A binder for this MoaD/ThiS family protein has to cover a chemically mixed surface. Hydrophobic side chains on the target's strands lie beside charged residues and loops with exposed backbone, so burying the greasy parts risks leaving polar groups without partners.

Target sequence: MTIQLQIPPRVAAGIGCDPGLRIDDAKSLREMRGSVAHQWPALAGRLWADDGGSRPQIRWFVNGIDSRYLHQMDTRLFDGDLVVVIPETLWDE

Starting binder: SMRAYLRLNFRINVNVARMLVDAHERGEYVSPEYFQGLFSAIEFILGYLVRADPENRAKFRRLHELFKAKPDGTREEKVEVLKEVLRAQ

Structure prediction before any mutation:
Amino acid sequence: MTIQLQIPPRVAAGIGCDPGLRIDDAKSLREMRGSVAHQWPALAGRLWADDGGSRPQIRWFVNGIDSRYLHQMDTRLFDGDLVVVIPETLWDE
Amino acid sequence: SMRAYLRLNFRINVNVARMLVDAHERGEYVSPEYFQGLFSAIEFILGYLVRADPENRAKFRRLHELFKAKPDGTREEKVEVLKEVLRAQ
């Protein structure tokens, strides 16, 4: 089971990772945190709150759908899902 | 690039919009959660595309204003806004 996680290129550059990540065996947005933290702990801290909940300034999209209208961090993931992260403050200069 | 990142995600939204509009036009059930989630996603991305893609700024600005004008619109009003996105492709 593999999820594709896309993060903004500037965030990826700051972490030192590829902006397109393959995440295995995550069944929800909340569970994906554990898998990301294993390989990129600083990225996990940037994207999730300490308890695995959402950060209010970050929008999560699952297959083009705003997860706030689904189940937020409990939104379920399936093989081949595309998860896109866009921080709301990305454009604050 | 951030422009490429945003454009890719917008393309995904447009594909989903085509599917949902077509289903709606056929009288099929469209989940309110999926519909509202798509509408929210496109509005959000358009706000960034206006800044990120100056070659298409006028188009994205016009579309963004249409989405912002209907926060409490009916399903039918919002479907017409989605169709404007599809026609701009």

All structures and binding effects here come from calculation rather than experiment. The starting minibinder meets the site with its first two helices, around the target's Phe61, Asp66, Val84 and Ile86. Each step changes the parent sequence, the best binder so far, which stays the same unless a replacement is noted.

## Step 1: Gly37 and Arg51

Changing glycine 37 to serine and arginine 51 to isoleucine, both in helix 2, has a strongly negative predicted effect. In the parent, Gly37 makes a backbone-to-backbone hydrogen bond with the target's Asp66, and Arg51 rests against target Trp91. The variant cannot be docked reliably. A side chain at 37 may obstruct the close backbone approach, though neither change is tested alone.

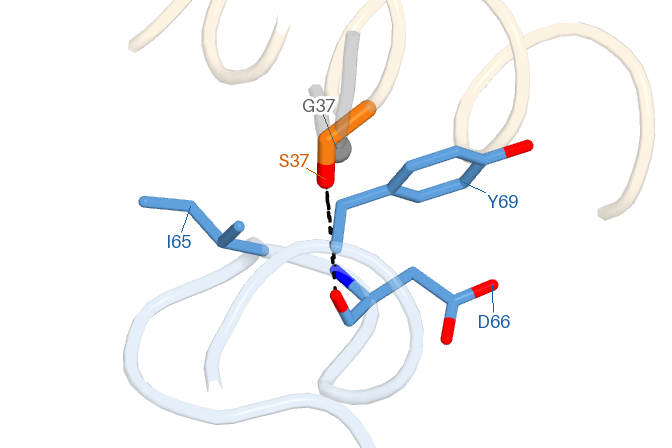
Glycine 37 to serine near target Ile65, Asp66 and Tyr69, with the old side chain gray, the new one orange and target residues blue. Dashes in these pictures mark polar contacts in a single prediction; only those that persist from model to model count as bonds in the text.

## Step 2: Leu6 and Ala52

With leucine 6 to phenylalanine in helix 1 and alanine 52 to glutamate in helix 2, predicted binding is about the same. Both positions trade the target's Trp91 for its Leu90, and the binder's Tyr48 and Arg51 also leave Trp91. That tryptophan seems a replaceable partner.

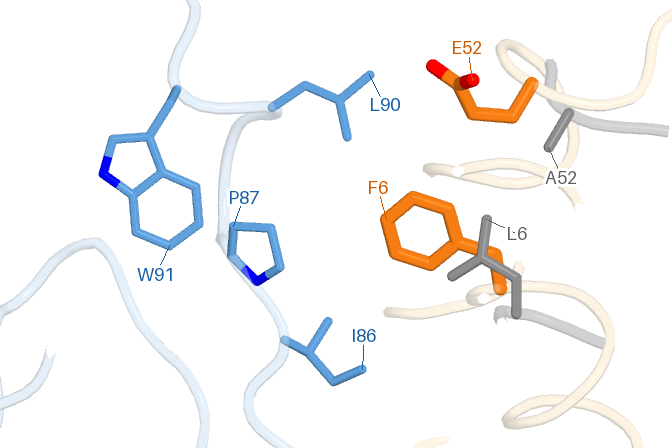
Leucine 6 to phenylalanine and alanine 52 to glutamate, with target Ile86, Pro87, Leu90 and Trp91.

## Step 3: Asn13

Asparagine 13 to leucine, in helix 1, leaves the modelled interaction essentially unchanged. A hydrogen bond to the backbone of target Gly64 gives way to nonpolar contact with the same residue, apparently an even exchange.

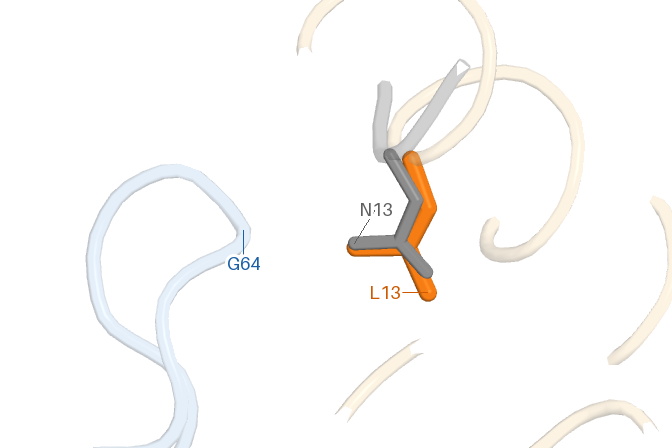
Asparagine 13 to leucine beside target Gly64.

## Step 4: Arg51

The predicted effect of arginine 51 to valine is neutral. The position shifts from target Trp91 to Leu90, while the binder's Tyr48 gains a hydrogen bond to the backbone of target Thr89. Since a branched, uncharged residue is tolerated here, Ser37 becomes the likelier cause of the loss in step 1.

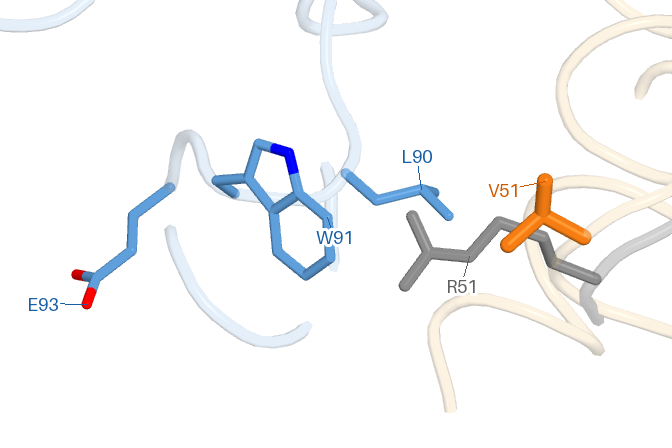
Arginine 51 to valine, with target Leu90, Trp91 and Glu93.

## Step 5: Asn13 and Lys78

Combining asparagine 13 to leucine with lysine 78 to phenylalanine, in helix 4, gives a binder that is predicted to bind better. Leu13 again lies against target Gly64. The binder's Ile45 reaches target Phe61, and its Tyr48 bonds to the Thr89 backbone. Leu13 alone was neutral, which points to Phe78 or the pairing, yet neither residue at 78 keeps contact with the target, so the cause is unclear. Both changes enter the parent sequence.

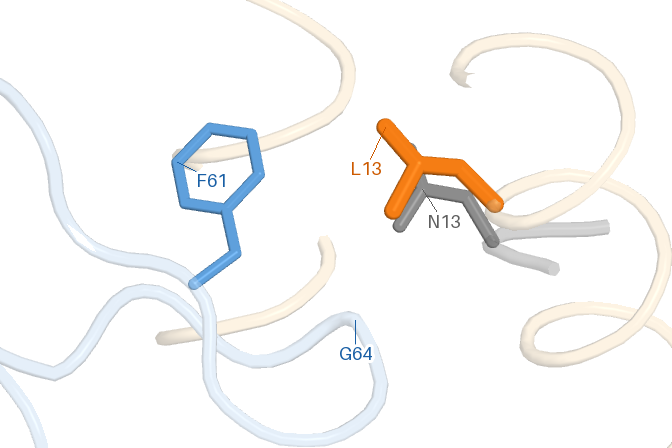
Asparagine 13 to leucine, with target Phe61 and Gly64.

## Step 6: Phe39

When phenylalanine 39 changes to histidine in helix 2, the modelled interaction gets weaker. Neither residue holds a contact with the target, and the binder's Glu33 even gains one with target Tyr69. The contacts leave the loss unexplained; perhaps the more polar ring supports the binder's fold less well.

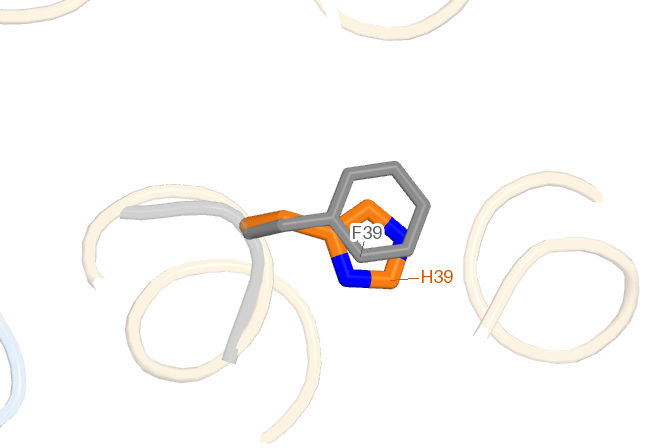
Phenylalanine 39 to histidine, with no target residue close enough to draw.

## Step 7: Ile12 and Ala41

Isoleucine 12 to arginine in helix 1, together with alanine 41 to valine in helix 2, is predicted to bind far worse. Arg12 keeps the contact with target Leu82 but brings a charge to a hydrophobic partner. Val41 touches target Ile65 and Asp66 as well as the Phe61 that alanine met, possibly crowding them. The binder's Asn9 also loses target Val84. Either change could be responsible.

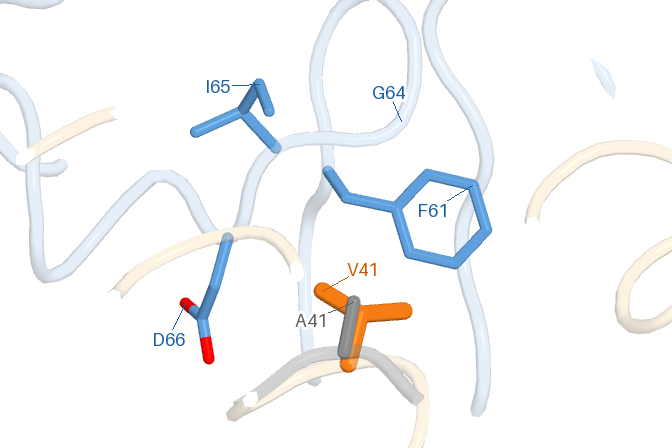
Alanine 41 to valine among target Phe61, Gly64, Ile65 and Asp66.

## Step 8: Arg7 and Ser40

The modelled interaction gets much weaker with arginine 7 to lysine in helix 1 and serine 40 to asparagine in helix 2. Position 7 has no lasting target contact either way. Ser40 hydrogen-bonds to the target's Asp66 and Arg68, whereas Asn40 keeps the Asp66 bond but loses Arg68. The longer amide may fit this polar patch poorly, although Lys7 cannot be excluded as a cause.

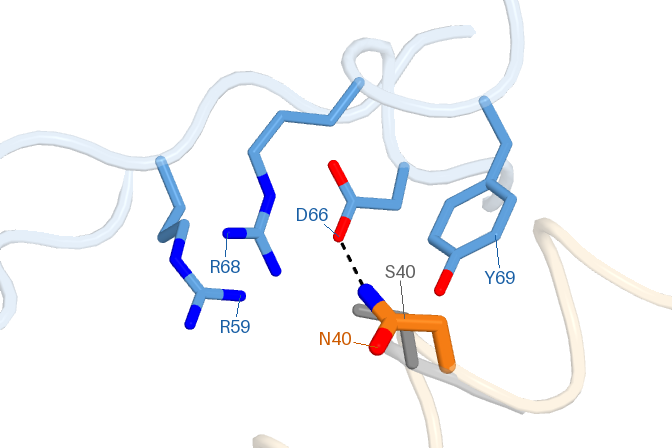
Serine 40 to asparagine, with target Arg59, Asp66, Arg68 and Tyr69.

## Step 9: Gly37

Glycine 37 to asparagine, on its own, has a large negative predicted effect. The parent's backbone bond to target Asp66 has no counterpart to inspect, because no dependable complex emerges. As with serine, the likely explanation is that a side chain has no room where the two backbones meet.

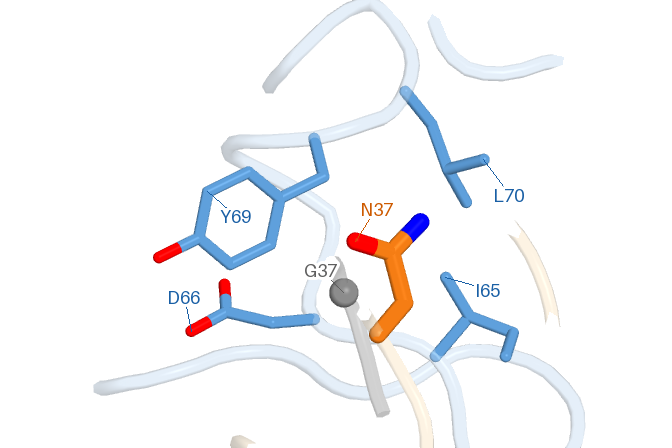
Glycine 37 to asparagine near target Ile65, Asp66, Tyr69 and Leu70.

## Step 10: Glu33 and Ser40

After glutamate 33 to threonine and serine 40 to proline, both in helix 2, the design is predicted to bind much worse. Its placement on the target becomes uncertain. Glu33 only grazes target Ile65 and Tyr69, so proline is the stronger suspect: it removes the hydroxyl serving Asp66 and Arg68 and tends to break helices.

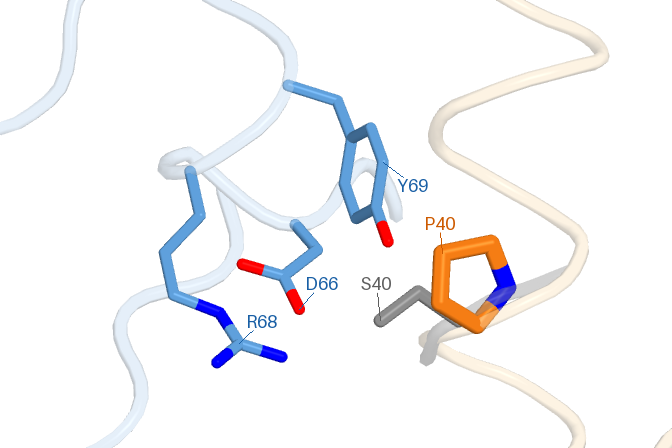
Serine 40 to proline, with target Asp66, Arg68 and Tyr69.

## Step 11: Ser31

Serine 31 to alanine, in a binder loop, makes no real difference to predicted binding. Neither residue engages the target. The binder's Tyr48 loses its hydrogen bonds to the backbone of target Pro87 and Thr89, suggesting that they contribute little.

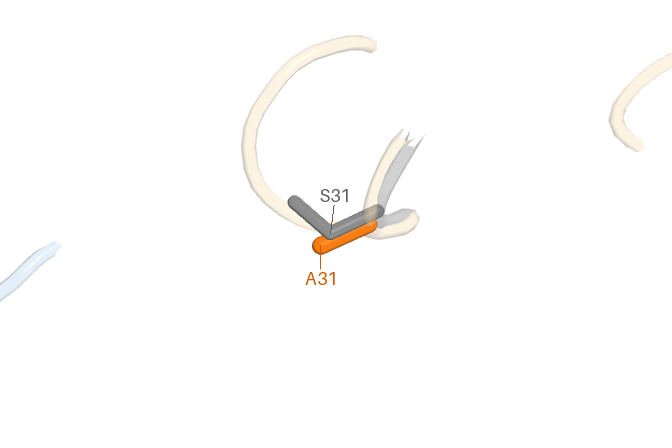
Serine 31 to alanine, with no target residue within drawing range.

## Step 12: Ala58

For alanine 58 to glutamate, in helix 3, the modelled interaction holds steady. The position lacks a stable target contact before and after, so the added charge presumably stays clear of the interface.

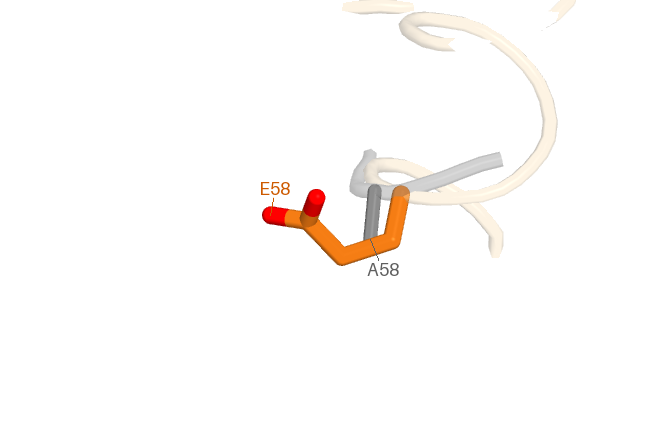
Alanine 58 to glutamate, with no target residue near enough to show.

## Step 13: Val16

Changing valine 16 to leucine in helix 1 makes the modelled interaction far weaker. Valine just brushes target Asn63, Gly64 and Ile65, while leucine sits against Ile65 and the binder shifts. Its Leu8 gains target Gln6 and Val84, but Tyr5 loses its bond to the Gln6 backbone and Asn9 leaves Val84. The extra carbon seems to push the helix out of position.

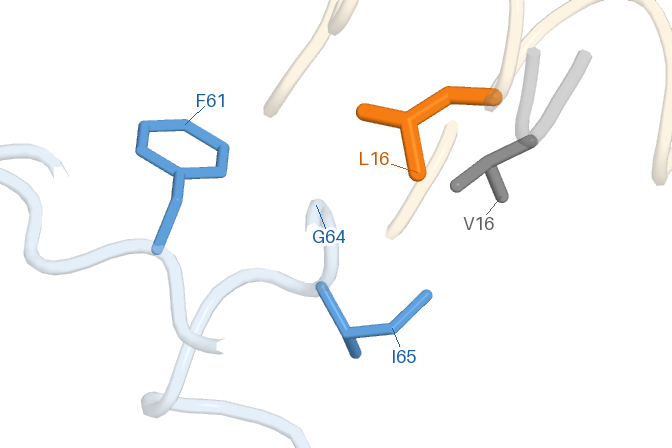
Valine 16 to leucine near target Phe61, Gly64 and Ile65, with the old binder laid onto the new pose.

## Step 14: Gly37 and Phe44

The predicted effect is sharply negative for glycine 37 to arginine with phenylalanine 44 to tyrosine, both in helix 2. No trustworthy binding arrangement is found. In the parent, Phe44 nestles among target Arg59, Phe61, Ile86 and Glu88. A bulky residue at 37 could account for the loss by itself, so the effect of tyrosine's hydroxyl remains unknown.

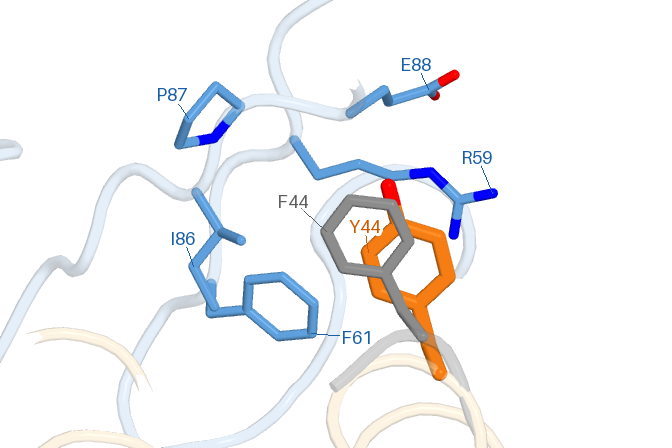
Phenylalanine 44 to tyrosine, with target Arg59, Phe61, Ile86, Pro87 and Glu88.

## Step 15: Glu33 and Phe44

A variant carrying glutamate 33 to glycine and phenylalanine 44 to tryptophan is predicted to bind far worse. Position 33 stays at the fringe and Trp44 keeps phenylalanine's partners, but the binder's Ile45 loses target Phe61. The larger ring may disturb neighboring packing, or glycine may loosen the helix; this step cannot separate the two.

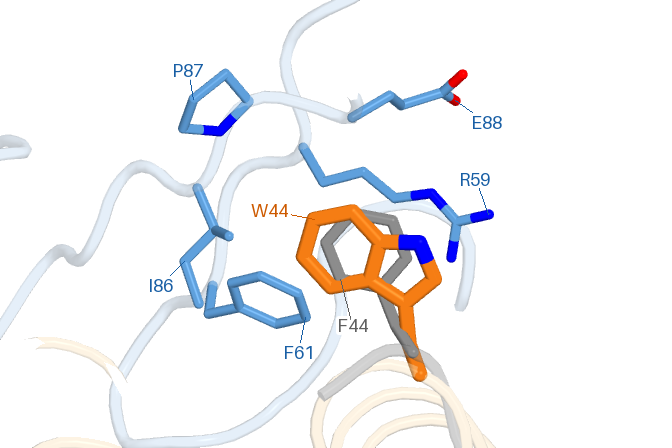
Phenylalanine 44 to tryptophan among target Arg59, Phe61, Ile86, Pro87 and Glu88.

## Step 16: Tyr48

With tyrosine 48 to leucine in helix 2, the modelled interaction gets stronger. Leucine gives up tyrosine's hydrogen bonds to the backbone of target Pro87, Glu88 and Thr89 but keeps the contact with Leu90. The binder's Met2, Tyr5 and Leu13 newly reach target Pro87, Ile86 and Phe61, respectively. The smaller side chain probably lets helix 1 settle closer, and the change is carried forward.

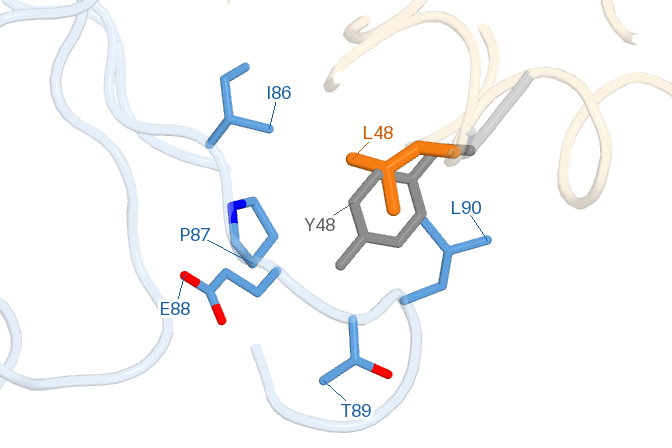
Tyrosine 48 to leucine, with target Ile86, Pro87, Glu88, Thr89 and Leu90.

## What the predictions favor

The best design carries Leu13, Leu48 and Phe78. It is predicted to bind far better than the starting binder, with a confidently modelled interface.

Final sequence: SMRAYLRLNFRILVNVARMLVDAHERGEYVSPEYFQGLFSAIEFILGLLVRADPENRAKFRRLHELFKAKPDGTREEFVEVLKEVLRAQ

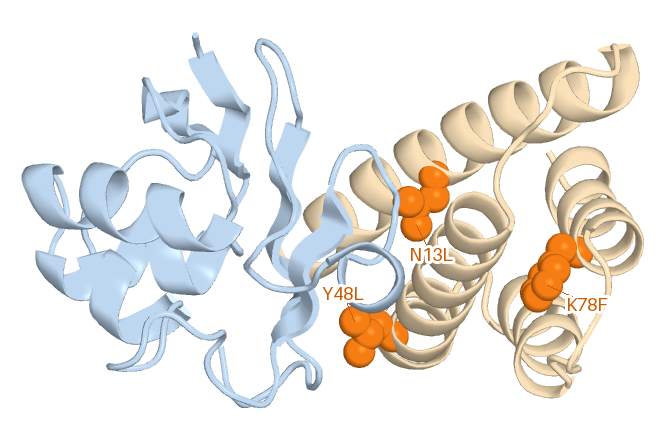
The final complex, with the target pale blue, the binder pale orange and side chains that differ from the start as orange spheres.

The predictions favor a snug hydrophobic face. The binder's Leu13, Ala41, Phe44 and Ile45 gather around target Phe61, Ile12 covers Leu82, and Leu48 meets Leu90, where leucine is preferred to a hydrogen-bonding tyrosine. Polar contacts flank this face: the binder's Tyr5 bonds to the backbone of target Gln6 and Val85, Gly37 to the Asp66 backbone, and the small Ser40 to Asp66 and Arg68.

The clearest things to avoid are a side chain at binder position 37, extra bulk at 16 and histidine at 39. Paired changes also suggest caution with charge at 12, larger residues at 41 and 44, and replacing Ser40. Positions 6, 31, 51, 52 and 58 tolerate the changes in the neutral steps and appear less demanding.